# Trying mutations in a minibinder against a Streptomyces DUF2771 protein

The surface this binder covered, on a DUF2771 domain-containing protein from Streptomyces, ran from a helical segment across neighboring strands and out onto loops. It offered leucine, proline and aromatic side chains, interspersed with glutamines and flanked by acidic residues.

The target sequence: MTHTISRGKGSRTIRTAVAIGAATLGLVALSACEKPTPRATVTVGSDSVSTEAACYEDGATISQEKVLSCAEEETDTSITVDEGDLLRIGVDPEIAEEGWVLFLDGQPAVTDKIGKTYRSFSGDAFFRDGESKSAQLSIVEYDGSEYHGVWNFELKKASEG

The starting binder, 84 residues long: SLEERREERLYEEVFAQIVQRIRLFRRMLPKLSDALFRKAVMRYAARLVARRASGLSPRRFEAFRRRMRARVRRFLKRFLAAQQ

Predicted structure:
Amino acid sequence: MTHTISRGKGSRTIRTAVAIGAATLGLVALSACEKPTPRATVTVGSDSVSTEAACYEDGATISQEKVLSCAEEETDTSITVDEGDLLRIGVDPEIAEEGWVLFLDGQPAVTDKIGKTYRSFSGDAFFRDGESKSAQLSIVEYDGSEYHGVWNFELKKASEG
Amino acid sequence: SLEERREERLYEEVFAQIVQRIRLFRRMLPKLSDALFRKAVMRYAARLVARRASGLSPRRFEAFRRRMRARVRRFLKRFLAAQQ
């Protein structure tokens, strides 16, 4: 009987977890109702991919160390870029209002702050001189001094045509 | 020789690119710790050397890589010290 009540390893956690579980479920339910992050979209020709942020804290400042780690996070969101193509970037208005820049493979690449929801770039800029078959592009919300979010895309270099 | 002059121009171009990256990185990430900053710079430099000097023979490539790494480390040490 003590052992059954002392299922309390589980009881410290499980009974606490039942009471905490109810509170935890309430907290989890509230968290599960949180607003999706603003989105970014990359378009090449007729192909388009969109994603939520890898890191975004409701528009709050993210440390520079965190921005770097976020920009290195792997993403399932990918798009193929042919040599000579335009790569078109669209961001939700919340991102444009603060401003954004581009990181490539976890490091700053386009650093003049962009305040518009749309900008195009030569696809060649992302594979300069590279033997690389892919590169990670990060759209990074940046207001000119502080960082607020990171959106990651894998750019795959087109194989021969 | 022409080959030696071409390699020396490449070396100076690669170093100049790395210096530009060091300045850009500090400007964009001024609050990044010196340890993380140094790591990022040395990673960039190694990748740039591998990309730009890949046409050299293996022996010349290794000499180029070692020479560049040492030069970048010296510059970076002075650069970080000057920021105090």
């Amino acid at each position: 009987m003590t052992h059954t009540i002392s299922r309390g390893k589980g009881s410290r956690t499980i009974r606490t977890a039942v009471a905490i579980g109810a509170a935890t479920l309430g907290l989890v339910a509230l968290s599960a109702c949180e607003k999706p992050t603003p989105r970014a979209t990359v378009t090449v020709g007729s192909d388009s991919v969109s994603t939520e942020a890898a890191c975004y804290e409701d528009g709050a400042t993210i440390s520079q160390e965190k921005v770097l780690s976020c920009a290195e996070e792997e993403t399932d969101t990918s798009i193929t870029v042919d040599e000579g193509d335009l790569l078109r970037i669209g961001v939700d208005p919340e991102i444009a209002e603060e401003g954004w820049v581009l990181f490539l493979d976890g490091q700053p690449a386009v650093t003049d702050k962009i305040g518009k929801t749309y900008r195009s770039f030569s696809g060649d800029a992302f594979f300069r001189d590279g033997e690389s078959k892919s590169a990670q592009l990060s759209i990074v919300e940046y207001d000119g001094s502080e960082y607020h979010g990171v959106w990651n895309f894998e750019l795959k270099k087109a194989s021969e045509g | 020789s022409l080959e030696e002059r071409r390699e020396e121009r490449l070396y100076e171009e690669v170093f100049a690119q790395i210096v530009q990256r060091i300045r850009l990185f500090r400007r964009m990430l001024p609050k990044l710790s010196d340890a993380l900053f140094r790591k990022a710079v040395m990673r960039y430099a190694a990748r740039l050397v591998a990309r730009r000097a890949s046409g050299l023979s293996p022996r010349r490539f290794e000499a180029f890589r070692r020479r560049m790494r040492a030069r970048v480390r010296r510059f970076l040490k002075r650069f970080l010290a000057a920021q105090q």

All structures and binding changes here came from computational prediction, with nothing measured in the lab.

The binder initially met the target with two helices and the loop between them. Its first helix and loop laid hydrophobic residues around the target's Leu68 and Pro108, while its second helix reached the target's Glu72 and Asp129 with arginines. Each trial mutated the reference, meaning the best binder up to that point.

## Trial 1: L29Y/P30T/K31N/S33N

L29Y/P30T/K31N/S33N was a probable large impairment against this target. All four mutations fell in the binder's loop, where Leu29 had packed against the target's Gln64, Leu68, Pro108 and Tyr147, and the backbone of Lys31 had hydrogen-bonded to Gln64. The variant could not be placed reliably. Tyrosine may have been too bulky for that site, though the other changes could also have disturbed the loop.

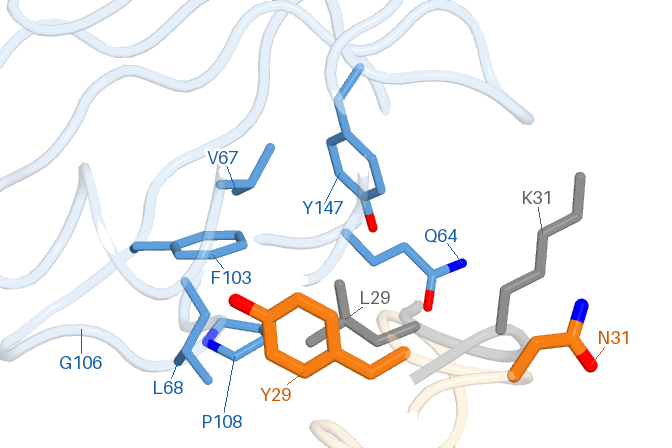
L29Y and K31N near the target's Gln64, Leu68 and Tyr147, with old side chains in gray, new ones in orange and target residues in blue. Throughout, dashed lines are the polar contacts of just the one model drawn; only those that persist from model to model count as bonds in the text.

## Trial 2: M28N/L32I/A40K/R47K

Carrying M28N/L32I/A40K/R47K, the binder was predicted to bind far more weakly than the reference. No dependable binding arrangement emerged. The binder's Met28, ending the first helix, had lain against the target's Pro108, Thr111 and Tyr142. Short, polar asparagine seems a poor substitute there, but it was only one of four suspects.

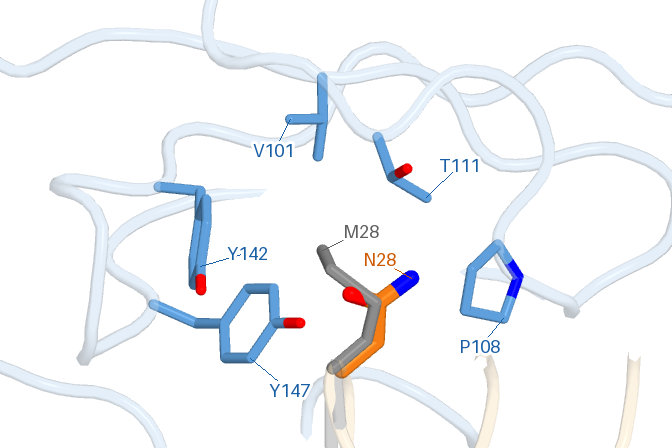
M28N, overlaid on the reference pose, by the target's Pro108, Thr111 and Tyr142.

## Trial 3: R21P/L29Y/S33M/R51Q

Modelled binding after R21P/L29Y/S33M/R51Q moved sharply downward, leaving the binder's placement uncertain. Its Arg21 had hydrogen-bonded to the backbone of the target's Pro108, and its Arg51 had formed a salt bridge with the target's Asp129. Proline cannot donate that hydrogen bond and tends to break helices. L29Y was also present again, so the blame could not be assigned.

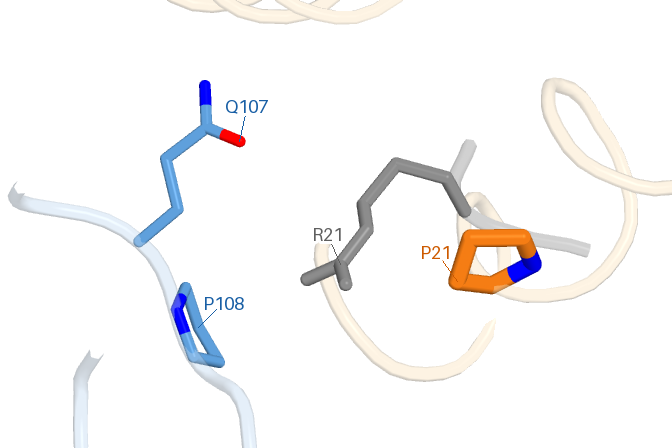
R21P, superimposed on the reference pose, beside the target's Gln107 and Pro108.

## Trial 4: L24Q/L29K

The predicted affinity of L24Q/L29K was severely compromised. Two binder leucines became polar: Leu24, which had rested on the target's Thr111, and Leu29, which had sat among largely nonpolar neighbors. The model found no convincing complex, plausibly because burying a charge or an amide costs favorable interactions with water.

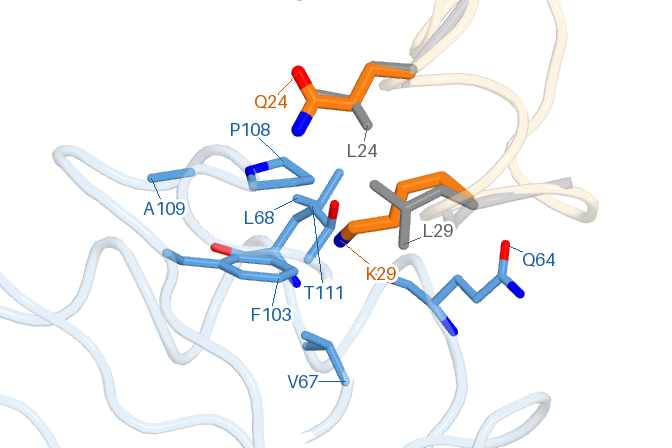
L29K and L24Q, laid onto the reference pose, near the target's Leu68, Pro108 and Thr111.

## Trial 5: F25I/S33P

F25I/S33P was a probable improvement, and it became the reference. The contacts did not explain why. In the binder's first helix, Phe25 had packed on the target's Leu68, Gln107 and Pro108, whereas Ile25 only grazed the latter two. Neither serine nor proline at binder position 33 held a steady contact. Proline may have stiffened the loop usefully, but it was not tested alone.

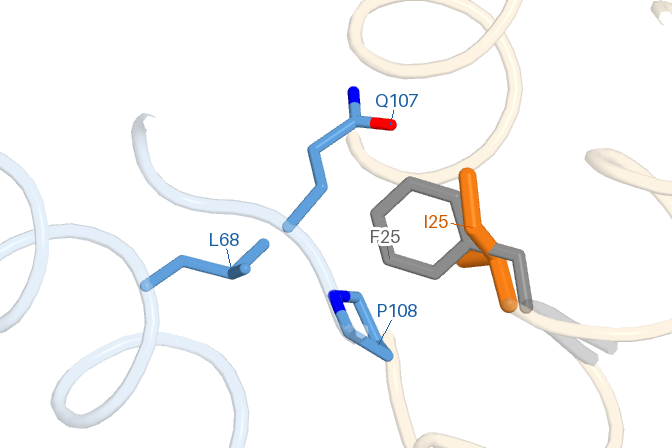
F25I beside the target's Leu68, Gln107 and Pro108.

## Trial 6: R21N/A40H

With R21N/A40H, the binder was expected to bind better than the reference, and both mutations were carried forward. In its second helix, Ala40 had offered only a backbone hydrogen bond to the target's Gln107. His40 packed against the target's Leu68 and Gln107 and hydrogen-bonded to Gln107 and the Gly106 backbone. A ring with polar atoms plausibly suited this mixed surface, perhaps outweighing the bond to the target's Pro108 that was lost with R21N.

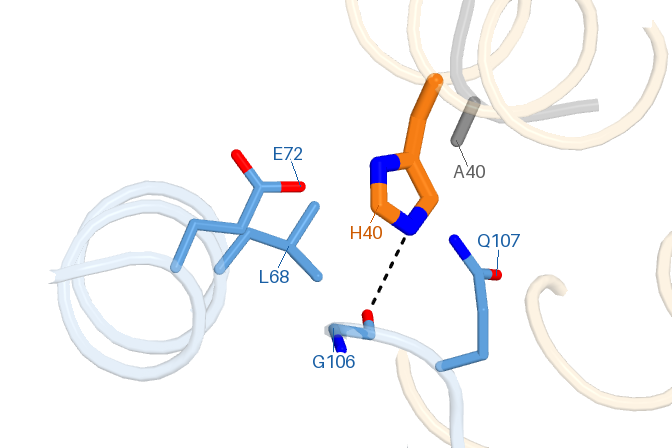
A40H among the target's Leu68, Gly106 and Gln107.

## Trial 7: N21Q/I25F/L32V/R51N

Per the model, binding after N21Q/I25F/L32V/R51N moved upward, making this the new reference. The binder's Gln21, longer than asparagine, reached the backbone of the target's Pro108, and its restored Phe25 again covered Leu68, Gln107 and Pro108. Its Val32 kept leucine's packing on the target's Gln64 and Leu68, but gave up Glu65 and a backbone hydrogen bond. Its Asn51 settled against the target's Asp129.

Nearby, the binder's Leu29 gained contact with the target's Phe103 and Pro108, while His40 lost its side-chain hydrogen bonds. Better overall hydrophobic packing is a reasonable interpretation, with no single mutation earning the credit.

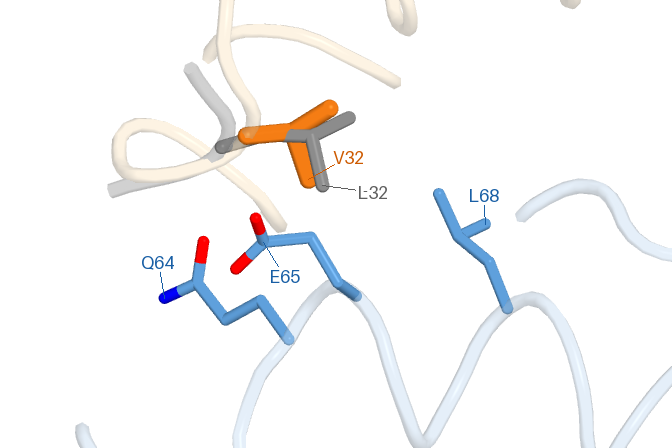
L32V next to the target's Gln64, Glu65 and Leu68.

## Trial 8: Q21E/F25M/M28I/P30F

Q21E/F25M/M28I/P30F fell far below the reference in predicted affinity and had no trustworthy pose. Glutamate at binder position 21 could not replace glutamine as a donor to the target's Pro108 carbonyl. Branched isoleucine may also have fitted badly where the binder's Met28 had extended across the target's Val101, Pro108, Thr111 and Tyr142.

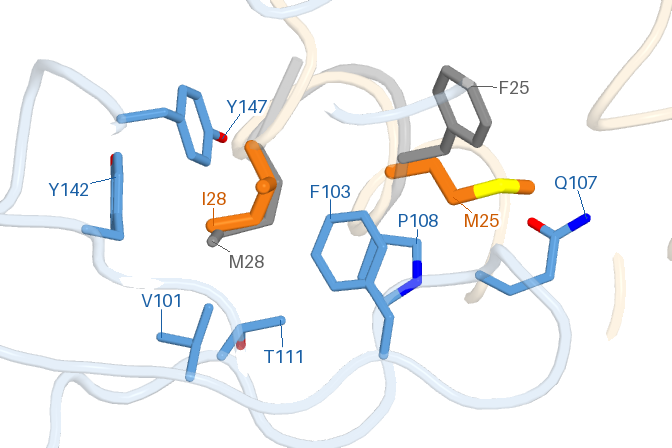
M28I and F25M near the target's Val101, Pro108 and Tyr142.

## Trial 9: N51R/S54A

N51R/S54A was a probable wash, so the reference stayed. Binder position 51 went from packing on the target's Asp129 to brushing Glu131 and Ser132, and Ala54 lost serine's hydrogen bond to Glu131. These contacts, around the far end of the binder's second helix, apparently contributed little.

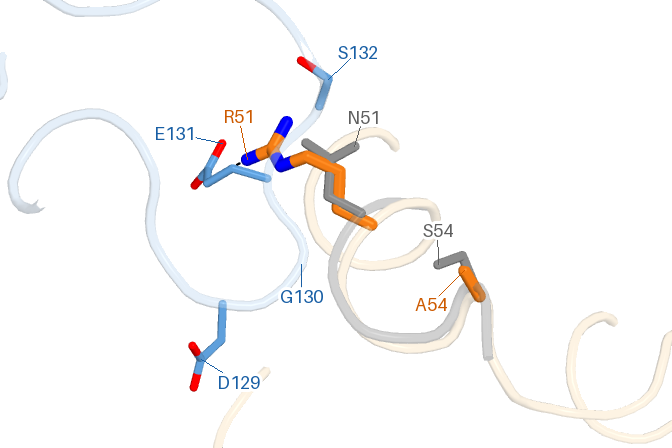
N51R and S54A by the target's Asp129, Glu131 and Ser132.

## Trial 10: V32S/L36H

Bearing V32S/L36H, the binder was predicted to be greatly impaired relative to the reference. Its Val32 and Leu36 had both packed on the target's Leu68, and neither replacement did. Ser32 made a backbone hydrogen bond to the target's Gln64, and His36 still touched Glu65, but these apparently could not make up for the lost hydrophobic cover.

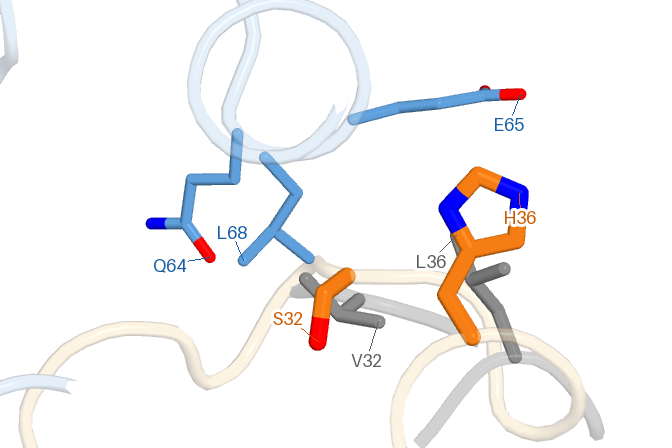
V32S and L36H facing the target's Gln64, Glu65 and Leu68.

## Trial 11: Q21M/Y44L

Computed binding after Q21M/Y44L moved downward from the reference. The binder's Met21 could not make glutamine's hydrogen bond to the target's Pro108, and its Leu44 only skimmed the target's Gln107, where tyrosine had packed. Binder residues Phe25, Met28 and Leu29 each lost a contact too, suggesting that the central patch had loosened.

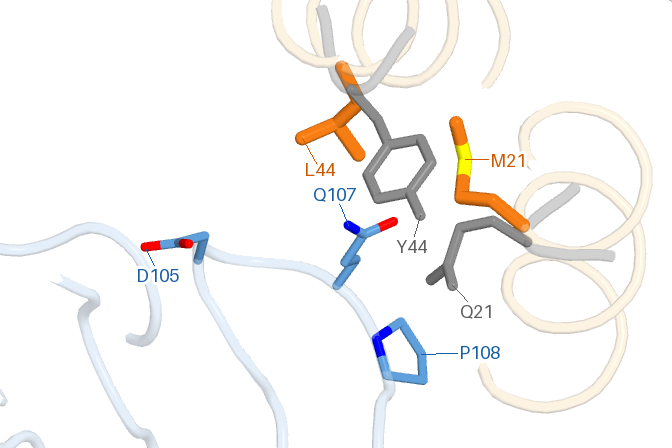
Q21M and Y44L near the target's Asp105, Gln107 and Pro108.

## Trial 12: L24R/F25M/M28L/L48E

For L24R/F25M/M28L/L48E, expected affinity was lower than the reference's. The binder's Arg24 preserved leucine's contacts, and its Glu48 formed a salt bridge with the target's Arg128. However, Met25 no longer reached the target's Leu68, and Leu28 missed Val101 and Tyr142. Both replacements were hydrophobic, so shape and reach probably mattered as well.

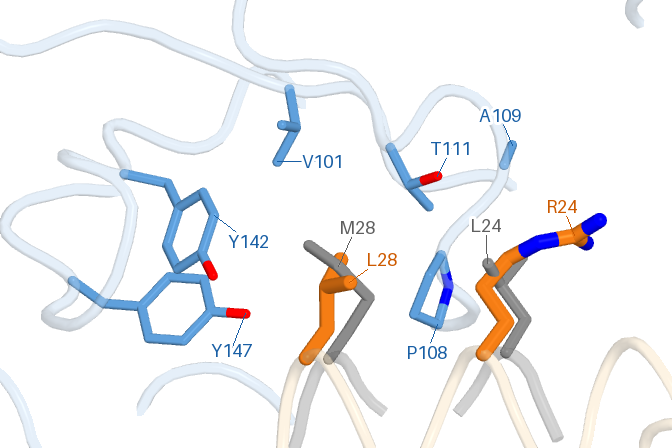
M28L and L24R by the target's Val101, Pro108, Thr111 and Tyr142.

## Trial 13: Q21M/L29A

Q21M/L29A was a likely major impairment. The binder's Leu29 had touched the target's Gln64, Leu68, Phe103, Pro108 and Tyr147, whereas alanine reached only Gln64. Met21 again lacked glutamine's hydrogen bond. The drop exceeded that of Q21M/Y44L, pointing to the space vacated by leucine as an important cost.

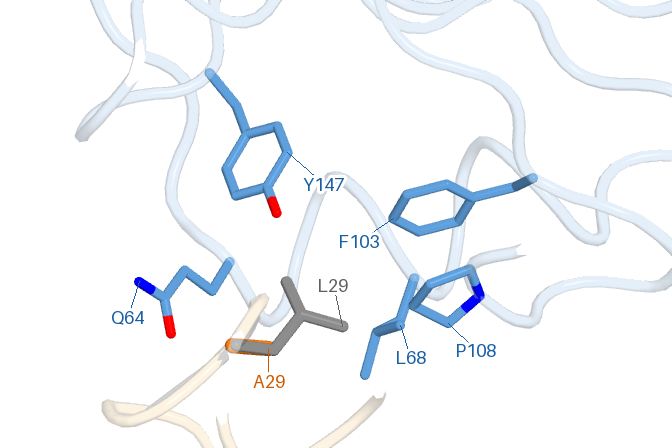
L29A amid the target's Gln64, Leu68, Phe103, Pro108 and Tyr147.

## Trial 14: Q17L/V32E/R43V/N51Y

Carrying Q17L/V32E/R43V/N51Y, the binder was modelled as far weaker than the reference, with no reliable placement. The mutations removed the side chains that had hydrogen-bonded to the target's Asp129 (Gln17) and paired with its Glu72 (Arg43). V32E also put an acid where valine had covered the target's Leu68, close to Glu65. Any of these could have hurt.

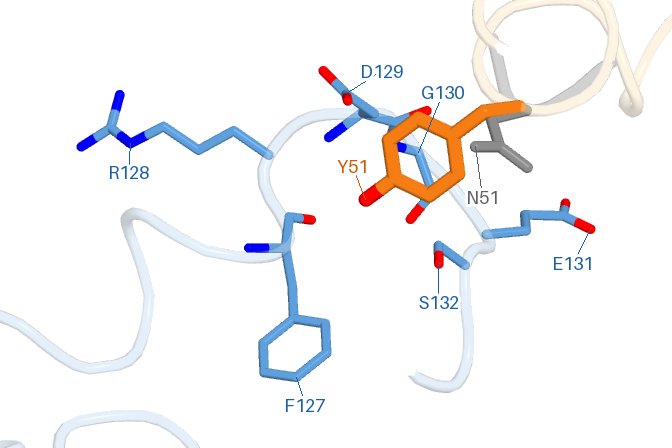
N51Y, overlaid on the reference pose, near the target's Asp129 and Glu131.

## Trial 15: L29H/L36I/Y44F/N51D

Predicted binding after L29H/L36I/Y44F/N51D fell steeply, and the complex could not be modelled with confidence. L36I and Y44F were chemically modest changes. More suspect were the polar histidine replacing the binder's well-packed Leu29, and the aspartate replacing its Asn51 beside the target's like-charged Asp129.

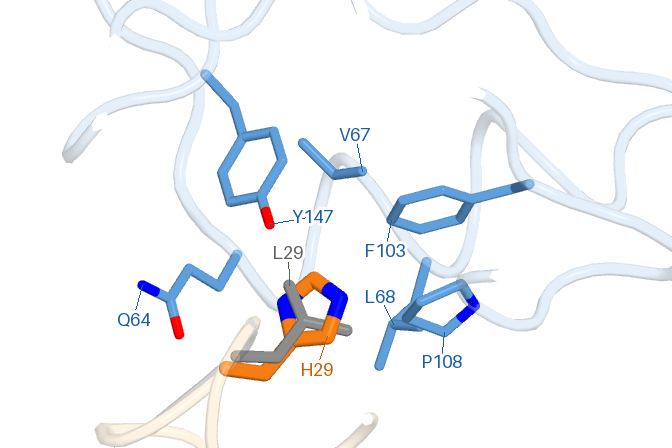
L29H, superimposed on the reference pose, among the target's Leu68, Phe103 and Pro108.

## Trial 16: L48I/S54Y

Predicted affinity for L48I/S54Y was essentially unaltered, and the reference was kept. The binder's Ile48 made less contact with the target's Asp129 than leucine had, while Tyr54 traded serine's hydrogen bond to Glu131 for packing against it. This edge appeared to accept quite different side chains.

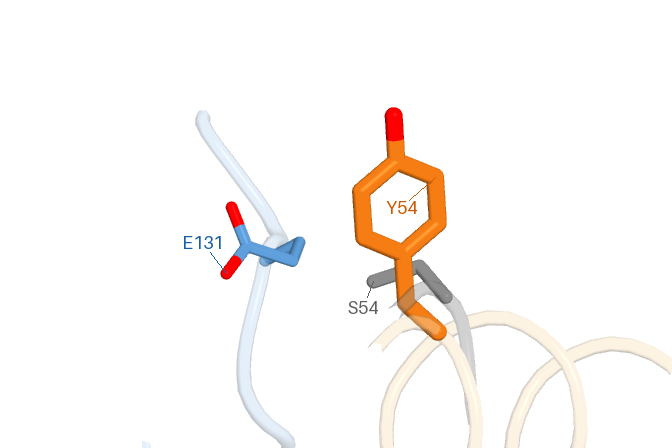
S54Y beside the target's Glu131.

## Trial 17: H40Q/R43K

H40Q/R43K probably made little difference to binding and was not adopted. The binder's Lys43 kept arginine's salt bridge with the target's Glu72. Its Gln40 gave up histidine's packing on the target's Leu68 but hydrogen-bonded to Glu72, retaining the backbone bond to Gln107. Preserved charge and an exchange of contacts may explain the even result.

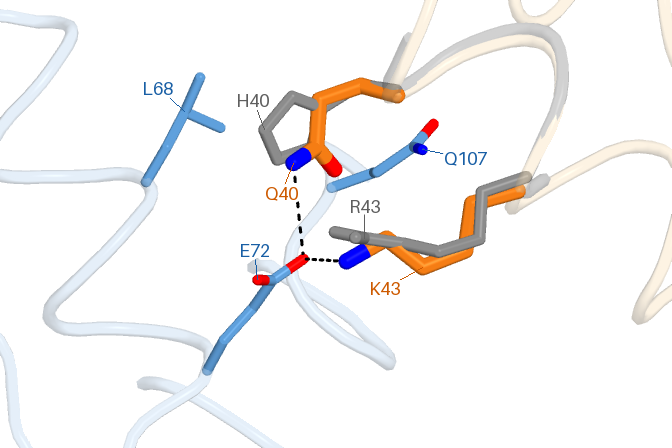
H40Q and R43K near the target's Leu68, Glu72 and Gln107.

## Trial 18: L24V/N51G

With L24V/N51G, the binder was expected to bind about as well as the reference, which stayed in place. Its Val24 made only glancing contact with the target's Pro108 and Thr111, and its Gly51 hardly met Asp129. Both larger side chains had packed there, but neither seemed essential.

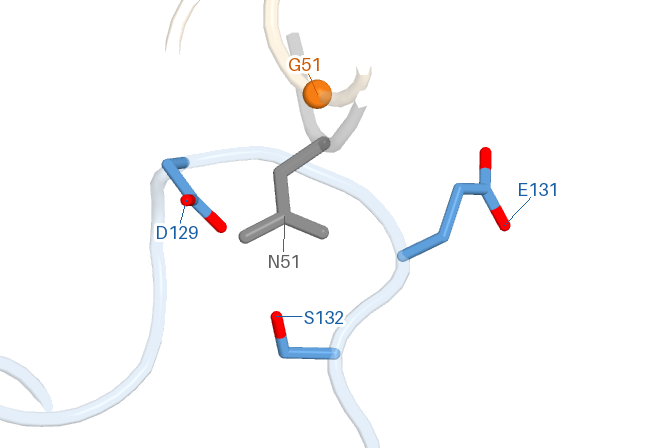
N51G by the target's Asp129, Glu131 and Ser132.

## What the target wants from a binder

The best design came from trial 7 and carried R21Q/L32V/S33P/A40H/R51N relative to the start. It had a confidently modelled interface and was predicted to bind far better than the starting binder.

Its sequence: SLEERREERLYEEVFAQIVQQIRLFRRMLPKVPDALFRKHVMRYAARLVANRASGLSPRRFEAFRRRMRARVRRFLKRFLAAQQ

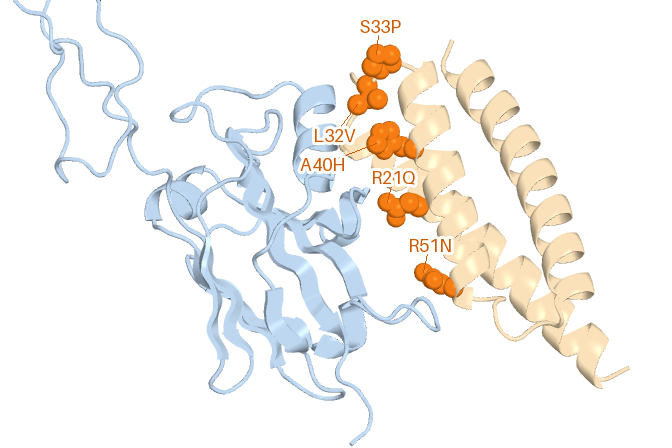
The final complex, with the target in pale blue, the binder in pale orange and side chains that differ from the start as orange spheres.

The predictions favored hydrophobic cover over the target's Leu68, Pro108 and neighboring aromatics, though mutations always came in groups, so individual preferences remain inferences. On the binder, Leu29 looked central: every variant with tyrosine, lysine, histidine or alanine there fared far worse. Met28 supplied a long, flexible nonpolar chain, and Val32 and Leu36 covered the target's Leu68. Phenylalanine at binder position 25 made the broadest contacts, although isoleucine also appeared in an improved design.

Around that core, the predictions favored a hydrogen-bond donor such as glutamine at binder position 21, proline at 33, histidine or glutamine at 40, tyrosine at 44, and a positive charge at 43 facing the target's Glu72. Binder positions 24, 48, 51 and 54 tolerated some substitution. The changes to avoid, on this computed evidence, were shrinking or reshaping Leu29 and Met28, putting polar side chains at 29, 32 or 36, and trading central packing for a polar contact at the edge.